# Reshaping an antibody against SepF

Our target was the cell division protein SepF, from environmental samples, possibly just one domain of it: MIVHRAVLDDITGIPDILDWLSDGDIVILEMSRLLTAETELKMAVDKIQSFVEADMAGEVIRLGQSRLLLLPSTFDISEGESFAY

We began with this antibody Fv: VH: QVQLVQSGAEVKKPGASVKVSCRASGYTRTISLISWVRQAPGQGLEWMGWIRLKRGTADYSQKLQGRVTMTTDTSTNTVYMELRTLQSDDTAVYYCARQYSPGVKLEHEEDPFVWGQGTTVTVSS VL: DVVMTQSPLSLPVTLGQPASISCRSSQSLLKSNGYALLNWFQQGPGQSPRRLIYKASNRASGVPDRFSGSGSGTDFTLKISRVEAEDVGVYYCMQDLQSPYTFGGGTKVEIK

Modelled complex:
């Protein structure tokens, strides 16, 4: 099990993130480079949330202004609620 | 650190097929595209396609669509490139190369692009 | 397909002098995040290519600082501030914005 500290530059990077999560790894994802690209940011978040929360029953947690914590299904949030980012 | 080791040189007749292997050693959970690039004698580089090592999904250059197939064996971290219906102008050095998707990187800098040593394929009658 | 055009095709250089190679793309390589998806490779005689520059201006690990890349949009330049003997070979630009990834035709750098 590895924790990946990754930076997303655009939506073409999402397949790699999903592969890490499928291996049971944790991803801390920096998305600050997408904050000015509103349409692409929404597409990226929608794709990540659908895979993590709907397809693999994992969790997406917002960390501050520009980061996400992505958890595979083997983990739970203590006292937390999932974000719909 | 990743090293890419390719299978040995091949001599083929027109109409035959060739299957070149590319094994990633030192490979970790860092997921990458494996591209295939060929170089005819005295010519430049030509991209043939890429395949995702883990998922096995591939995208091929339109010029080679229908003649090329890329596959993976995740148990050995090996990618295969098969080129069918060989012609004399398919004579080239065939390289595999690892790259990241341009849309994601790890926060610490890694060299995401590594080339194999090349495999010479000669097509002659 | 994105067409990549390099110039010059041949570049004889004098040791210790600067050199400059141009690459032009048929369409913009700029992403909305501000990065241009343009790579530079060097291929020494009888060797596999190696990457020098990625995202137009970032040096790859282990590449000497005499190499620099610049440009955005459709026009890109690789510069060598002081040519050394080991810099001979063929230099290629490559776009990785969209499939199929495409290379320039190459620039042969040789000591005159």
């Amino acid at each position: 099990m590895i924790v990946h500290r990754a930076v997303l530059d655009d939506i073409t990077g999402i397949p790699d993130i999903l592969d890490w999560l499928s291996d049971g790894d944790i991803v801390i994802l920096e998305m600050s480079r997408l904050l000015t690209a509103e349409t692409e940011l929404k597409m990226a978040v929608d794709k990540i949330q659908s895979f993590v929360e709907a397809d693999m029953a994992g969790e997406v947690i917002r960390l501050g202004q520009s980061r996400l914590l992505l958890l595979p299904s083997t983990f739970d949030i203590s006292e937390g609620e999932s974000f719909a980012y | 650190q990743v090293q890419l080791v390719q299978s040995g040189a091949e001599v083929k007749k027109p109409g035959a097929s060739v299957k070149v292997s590319c094994r990633a050693s030192g490979y970790t959970r860092t997921i990458s595209l494996i591209s295939w690039v060929r170089q005819a004698p005295g010519q430049g580089l030509e991209w043939m396609g890429w395949i995702r090592l883990k998922r096995g999904t591939a995208d091929y250059s339109q010029k080679l669509q229908g003649r090329v197939t890329m596959t993976t064996d995740t148990s050995t971290n090996t990618v295969y490139m098969e080129l069918r219906t060989l012609q004399s102008d398919d004579t080239a050095v065939y390289y595999c190369a690892r790259q990241y998707s341009p849309g994601v990187k790890l926060e610490h800098e890694e060299d995401p692009f590594v080339w194999g040593q090349g495999t010479t394929v000669t097509v002659s009658s | 397909d994105v067409v990549m055009t390099q110039s010059p095709l041949s570049l004889p250089v004098t040791l210790g002098q600067p050199a400059s190679i141009s690459c032009r793309s048929s369409q913009s390589l700029l992403k909305s995040n501000g990065y241009a998806l343009l790579n530079w490779f060097q291929q020494g005689p009888g060797q596999s290519p190696r990457r020098l520059i990625y995202k137009a201006s970032n040096r790859a690990s282990g590449v000497p600082d005499r190499f620099s890349g610049s440009g955005s949009g459709t026009d890109f330049t690789l510069k060598i501030s002081r040519v050394e003997a080991e810099d001979v070979g063929v230099y290629y630009c490559m776009q990785d914005l969209q499939s199929p990834y495409t290379f320039g035709g190459g620039t042969k750098v040789e000591i005159k």

The site joined a strand, His4 to Leu8, an acidic loop at Asp9 and Asp10, and a helical face running from Thr12 to Trp20, with Arg33 and Glu40 alongside. Binder residues carry H: or L: for heavy or light chain, target residues have no prefix, and numbering is sequential along each chain. Nobody measured binding; every structure and outcome was computed.

## 1. CDR-L1

According to the prediction, arginine in place of L:Lys31 and glycine in place of L:Tyr35 left binding about the same, so the start remained our working design. Arginine kept the salt bridge to Asp10 and added one to Glu40, while glycine gave up tyrosine's contacts with Asp9 and Arg33. Gain and loss may have cancelled.

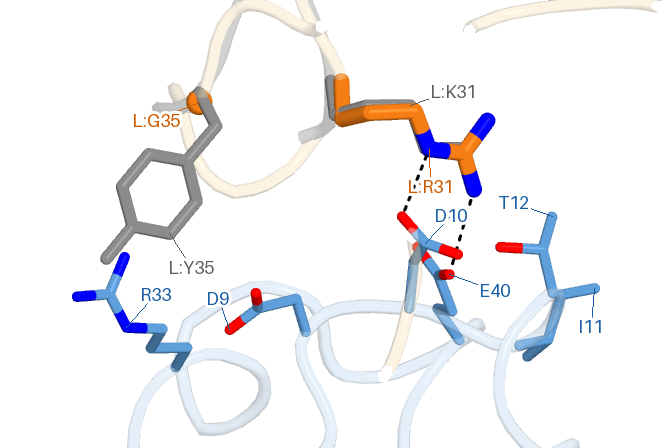
L:Arg31 and L:Gly35 near Asp9, Asp10, Arg33 and Glu40, with old side chains gray, new ones orange and target residues blue. Only one of the repeated predictions is pictured each time, with dashes for its possible hydrogen bonds; the text follows the consensus of the predictions, so the two can differ.

## 2. CDR-H2

Next came isoleucine in place of H:Arg52 and asparagine in place of H:Arg55, and predicted binding worsened sharply. The arginines had formed salt bridges with Asp16 and Asp19. The model could not place this candidate reliably, perhaps because the acidic helix had lost those positive partners.

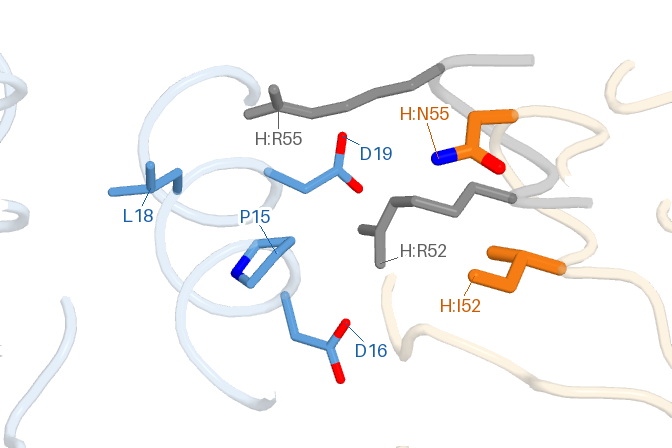
H:Ile52 and H:Asn55 with Pro15, Asp16 and Asp19.

## 3. CDR-H1 and CDR-H3

With leucine in place of H:Ile31, glutamine in place of H:Gly103 and methionine in place of H:Leu106, the binder was expected to fall far below the working design. No trustworthy complex emerged. H:Ile31 had made no lasting contact, H:Leu106 had rested against Trp20, and the glycine's backbone had hydrogen-bonded to Asp9, Asp10 and Thr12. Glutamine may have crowded that close approach.

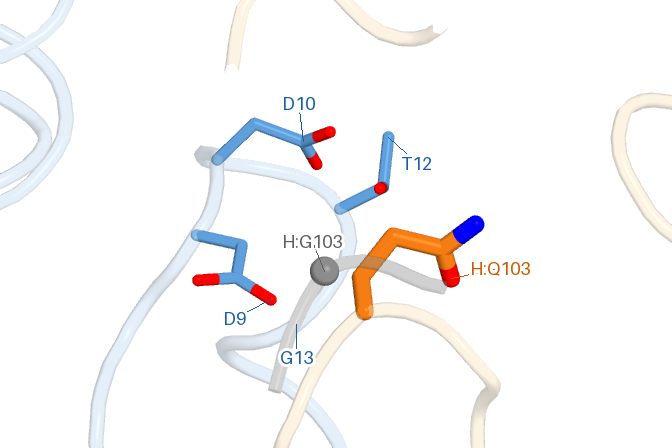
H:Gln103 with Asp9, Asp10 and Thr12.

## 4. CDR-H1 and CDR-H3

The model had the candidate with serine in place of H:Arg29 and isoleucine in place of H:Val104 binding better, and it became the working design. Serine surrendered the contacts with Ile2 and Asp25. Isoleucine kept valine's hold on Gly13, Asp16 and Ile17 and also reached Ala6 and Trp20, plausibly filling the greasy space between strand and helix. H:Thr30 and H:Ile31 now met Trp20 too, although contacts with Pro15 and Thr12 lapsed.

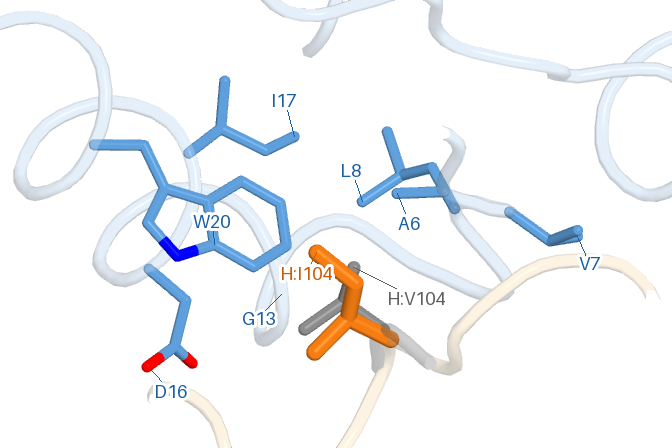
H:Ile104 among Ala6, Gly13, Asp16, Ile17 and Trp20.

## 5. CDR-H3

We then had phenylalanine in place of H:Ile104 and methionine in place of H:Leu106, and computed binding dropped steeply. Both original residues had touched Trp20, and without them the binder's position was uncertain. A rigid ring may have been too bulky at H:104, though this methionine had also featured in the third candidate.

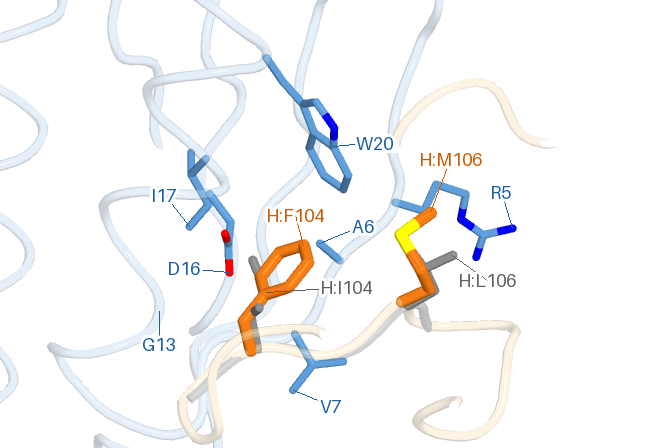
H:Phe104 and H:Met106 with Ala6, Ile17 and Trp20.

## 6. CDR-H2 and CDR-H3

Given proline in place of H:Lys54 and valine in place of H:Ile104, the binder was predicted to underperform the working design. Proline removed a salt bridge to Asp23. The shorter valine touched Leu8 but let go of Ala6 and Trp20. Either loss could have mattered.

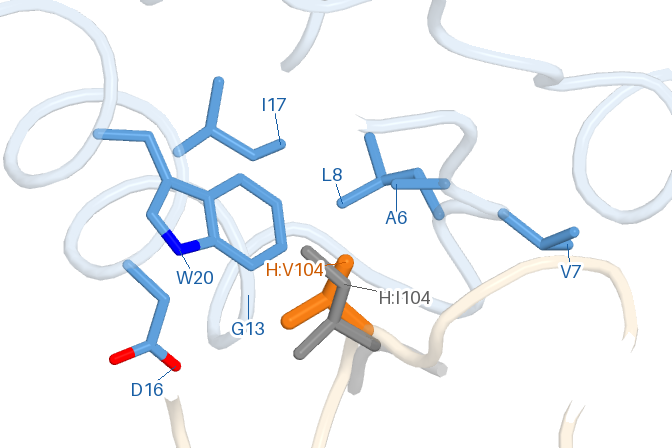
H:Val104 with Ala6, Leu8, Ile17 and Trp20.

## 7. CDR-H1 and CDR-H3

By the prediction, aspartate in place of H:Thr30 and arginine in place of H:Lys105 strengthened binding, and we carried both forward. Arginine preserved the backbone pairing with Val7 and stretched to a salt bridge with Asp9, despite the like charge of nearby Arg33. Aspartate leaned on Trp20 where threonine had hydrogen-bonded, but sat close to acidic Asp23 and Asp25. Arginine seemed the likelier contributor, though it was never tested alone.

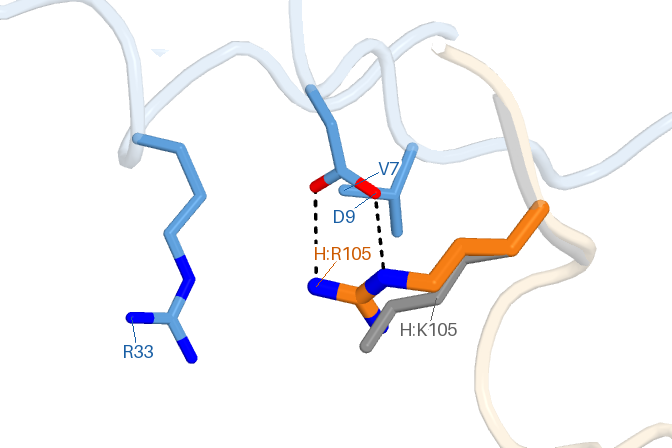
H:Arg105 with Val7, Asp9 and Arg33.

## 8. CDR-H3 and CDR-L1

For valine in place of H:Ile104 and asparagine in place of L:Lys31, the modelled consequence was much weaker binding. Valine again fell short of Ala6 and Trp20, and neutral asparagine only grazed Asp10, where lysine had made a salt bridge. H:Arg105 also eased away from Asp9, and H:His108 lost its hydrogen bond to Arg5.

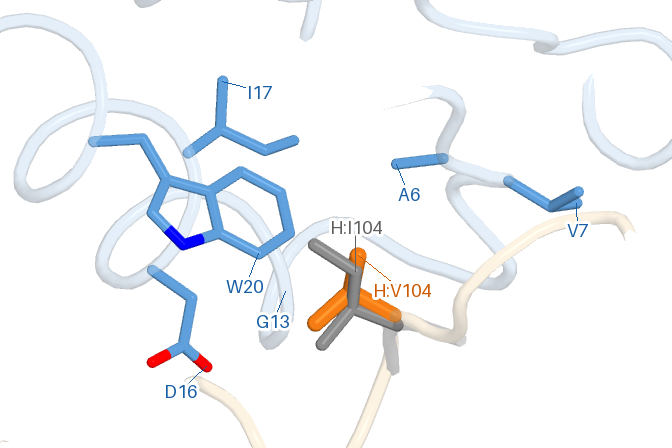
H:Val104 with Ala6, Ile17 and Trp20.

## 9. CDR-H3 and CDR-L1

As long as it carried proline in place of H:Arg105 and leucine in place of L:Asn33, the binder was expected to do far worse. The model found no convincing arrangement. Proline lacks the backbone NH used in strand pairing, which could have undone the link to Val7. Neither newcomer could reproduce the old side chains' polar contacts with Asp9.

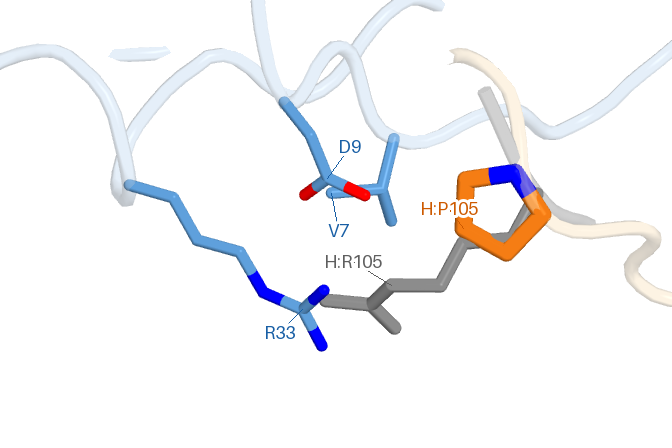
H:Pro105 with Val7, Asp9 and Arg33.

## 10. CDR-H1 and CDR-H3

The prediction put the candidate with methionine in place of H:Asp30 and histidine in place of H:Gly103 far behind the working design. Methionine left Trp20. Histidine kept glycine's backbone bonds and added contacts with Asp10 and Thr12, but L:Lys31 loosened from Asp10 and L:Ser32 from Glu40. The ring may have gained its contacts at its neighbours' expense.

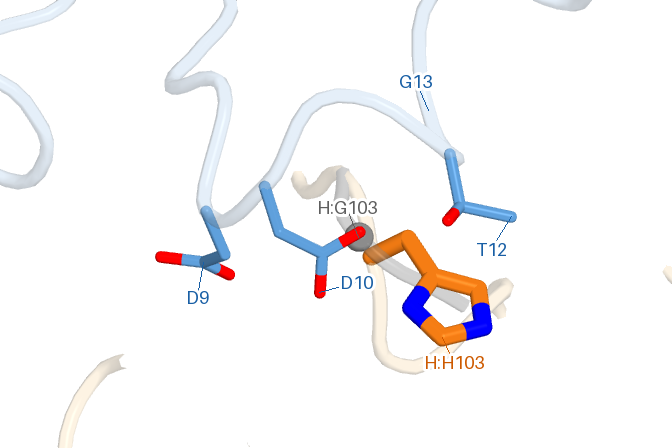
H:His103 with Asp9, Asp10 and Thr12.

## 11. CDR-H3 and CDR-L1

Here we had leucine in place of H:Ile104, glutamate in place of H:His108 and methionine in place of L:Ser32, and predicted binding fell heavily. Leucine kept isoleucine's partners and added Leu8, while glutamate turned a hydrogen bond with Arg5 into a salt bridge. Methionine touched Glu40 without serine's hydrogen bond, and H:Arg105 loosened from Asp9. These contacts did not explain so large a drop.

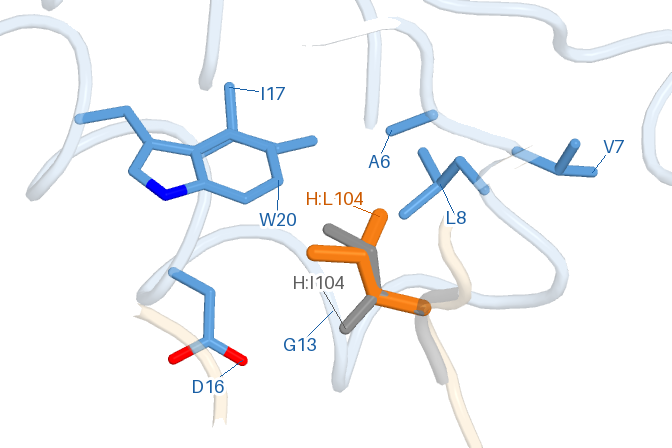
H:Leu104 among Ala6, Leu8, Ile17 and Trp20.

## 12. CDR-H1 and CDR-H3

With phenylalanine in place of H:Asp30 and glutamine in place of H:Glu107, the binder was computed to trail the working design. Phenylalanine added Ile2 and His4 to the Trp20 contact. Glutamine kept the backbone bond to Arg5 but forfeited salt bridges to Arg5 and Arg67, and H:Arg105 again lay less snugly against Asp9. Those losses may have outweighed the ring's gains.

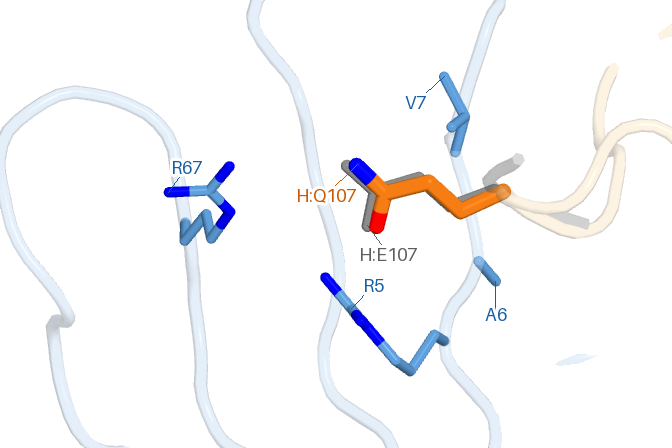
H:Gln107 with Arg5, Val7 and Arg67.

## 13. CDR-H3

According to the model, arginine in place of both H:Ile104 and H:Leu106 bound far worse. The predicted placement was unreliable. The old side chains had covered the hydrophobic patch around Ile17 and Trp20, where burying charge would probably be costly.

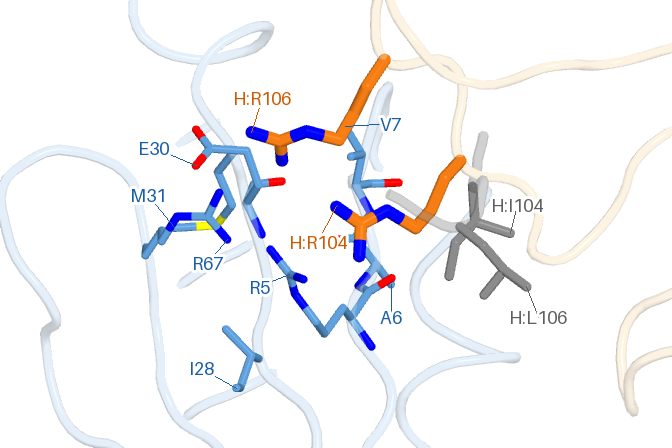
H:Arg104 and H:Arg106, laid onto the earlier design's pose, with Arg5, Val7, Ile28 and Glu30.

## 14. CDR-H3

Then came asparagine in place of H:Tyr100, isoleucine in place of H:Leu106 and valine in place of H:Glu107; predicted binding improved, giving a new working design. Neither residue at H:100 held the target, and isoleucine stayed against Trp20. Valine kept the backbone bond to Arg5 and traded Val7 for Ala6, shedding glutamate's salt bridges and its repulsion with Glu30.

Glutamine had shed those charges too without a gain, so charge removal alone seemed an unlikely explanation. Valine's preference for strand conformations may have helped, but the mutations were never separated.

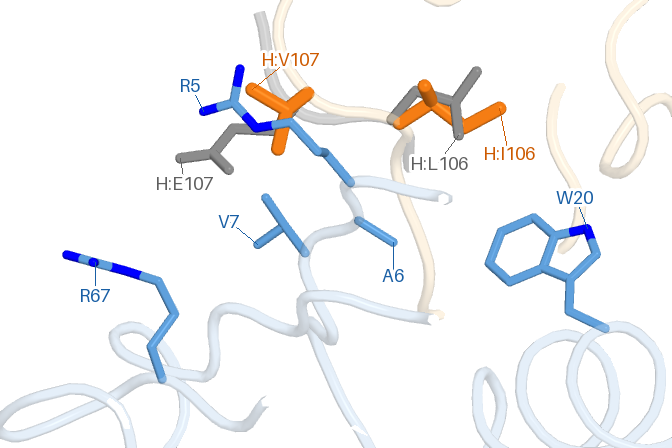
H:Ile106 and H:Val107 with Arg5, Ala6 and Trp20.

## 15. CDR-H2 and CDR-H3

Carrying leucine in place of H:Arg52 and threonine in place of H:Ile106, the binder was expected to lag far behind. Leucine abandoned the salt bridge with Asp16. The smaller, polar threonine lost Trp20 and merely brushed Arg5 and Ala6. The helix thus lost both a charged and a hydrophobic partner, which probably loosened the grip.

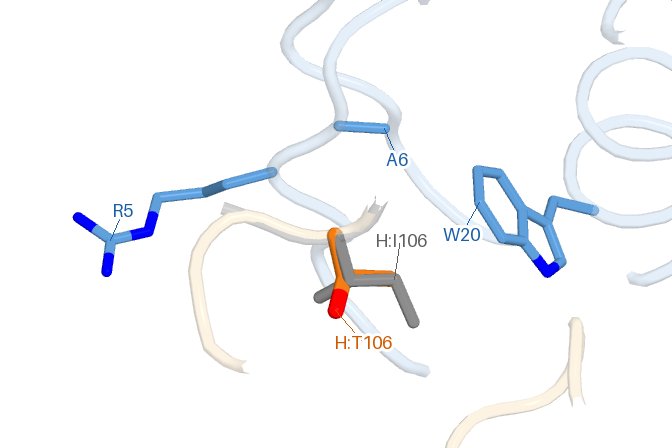
H:Thr106 with Arg5, Ala6 and Trp20.

## 16. CDR-H3 and CDR-L1

The prediction for glutamate in place of H:Arg105, lysine in place of L:Asn33 and glutamine in place of L:Tyr35 was much poorer binding. Glutamate held the Val7 backbone and gained a salt bridge to Arg33, but faced Asp9 with like charge. Both light-chain positions released Asp9 and Arg33, and the new bridge apparently could not compensate.

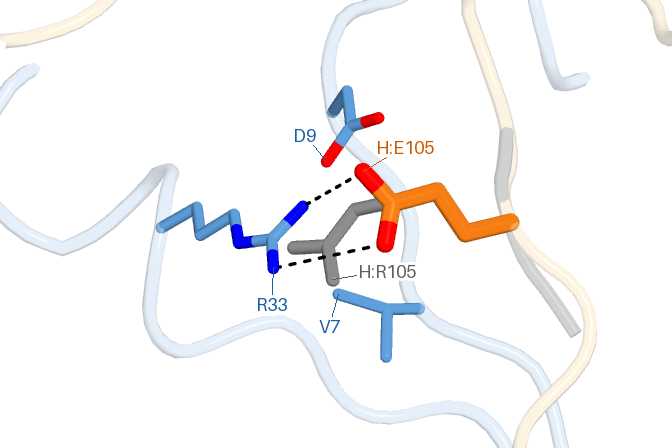
H:Glu105 with Val7, Asp9 and Arg33.

## What the predictions favored

The best design was candidate 14, which also carried the mutations of candidates 4 and 7: VH: QVQLVQSGAEVKKPGASVKVSCRASGYTSDISLISWVRQAPGQGLEWMGWIRLKRGTADYSQKLQGRVTMTTDTSTNTVYMELRTLQSDDTAVYYCARQNSPGIRIVHEEDPFVWGQGTTVTVSS VL: DVVMTQSPLSLPVTLGQPASISCRSSQSLLKSNGYALLNWFQQGPGQSPRRLIYKASNRASGVPDRFSGSGSGTDFTLKISRVEAEDVGVYYCMQDLQSPYTFGGGTKVEIK

Its modelled interface was confident, and it was predicted to bind far better than the start.

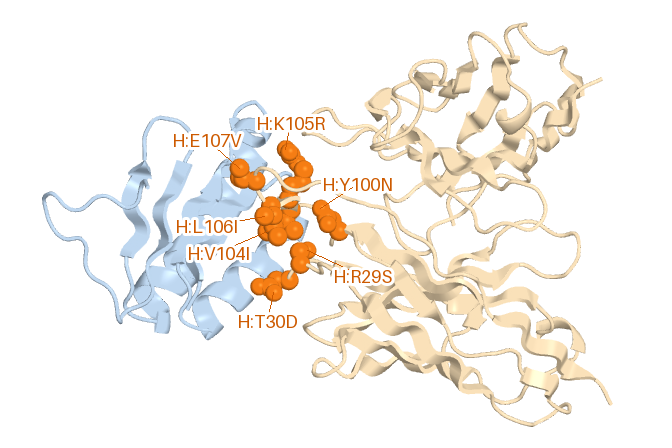
The final complex, with the target pale blue, the binder pale orange and side chains differing from the start as orange spheres.

Because mutations always came in groups, these preferences remained inferences. The predictions favored a CDR-H3 whose backbone paired with the target's strand and loop, through glycine at H:103, arginine at H:105 and valine at H:107. They favored isoleucine at H:104 and H:106 against the patch around Trp20, supported by H:Asp30 and H:Ile31.

Around that core, they favored positive partners for the acids: H:Arg52 for Asp16, H:Arg55 for Asp19, H:Arg105 and L:Lys55 for Asp9, and lysine or arginine at L:31 for Asp10. Polar L:Ser32 and L:Asn33 served Glu40 and Asp9, while L:Tyr35 proved dispensable in one combination.

What the predictions suggested avoiding was bulk at H:103, a ring or charge at H:104, polar side chains at H:106, proline or acid at H:105, and stripping the acidic surface of its positive partners.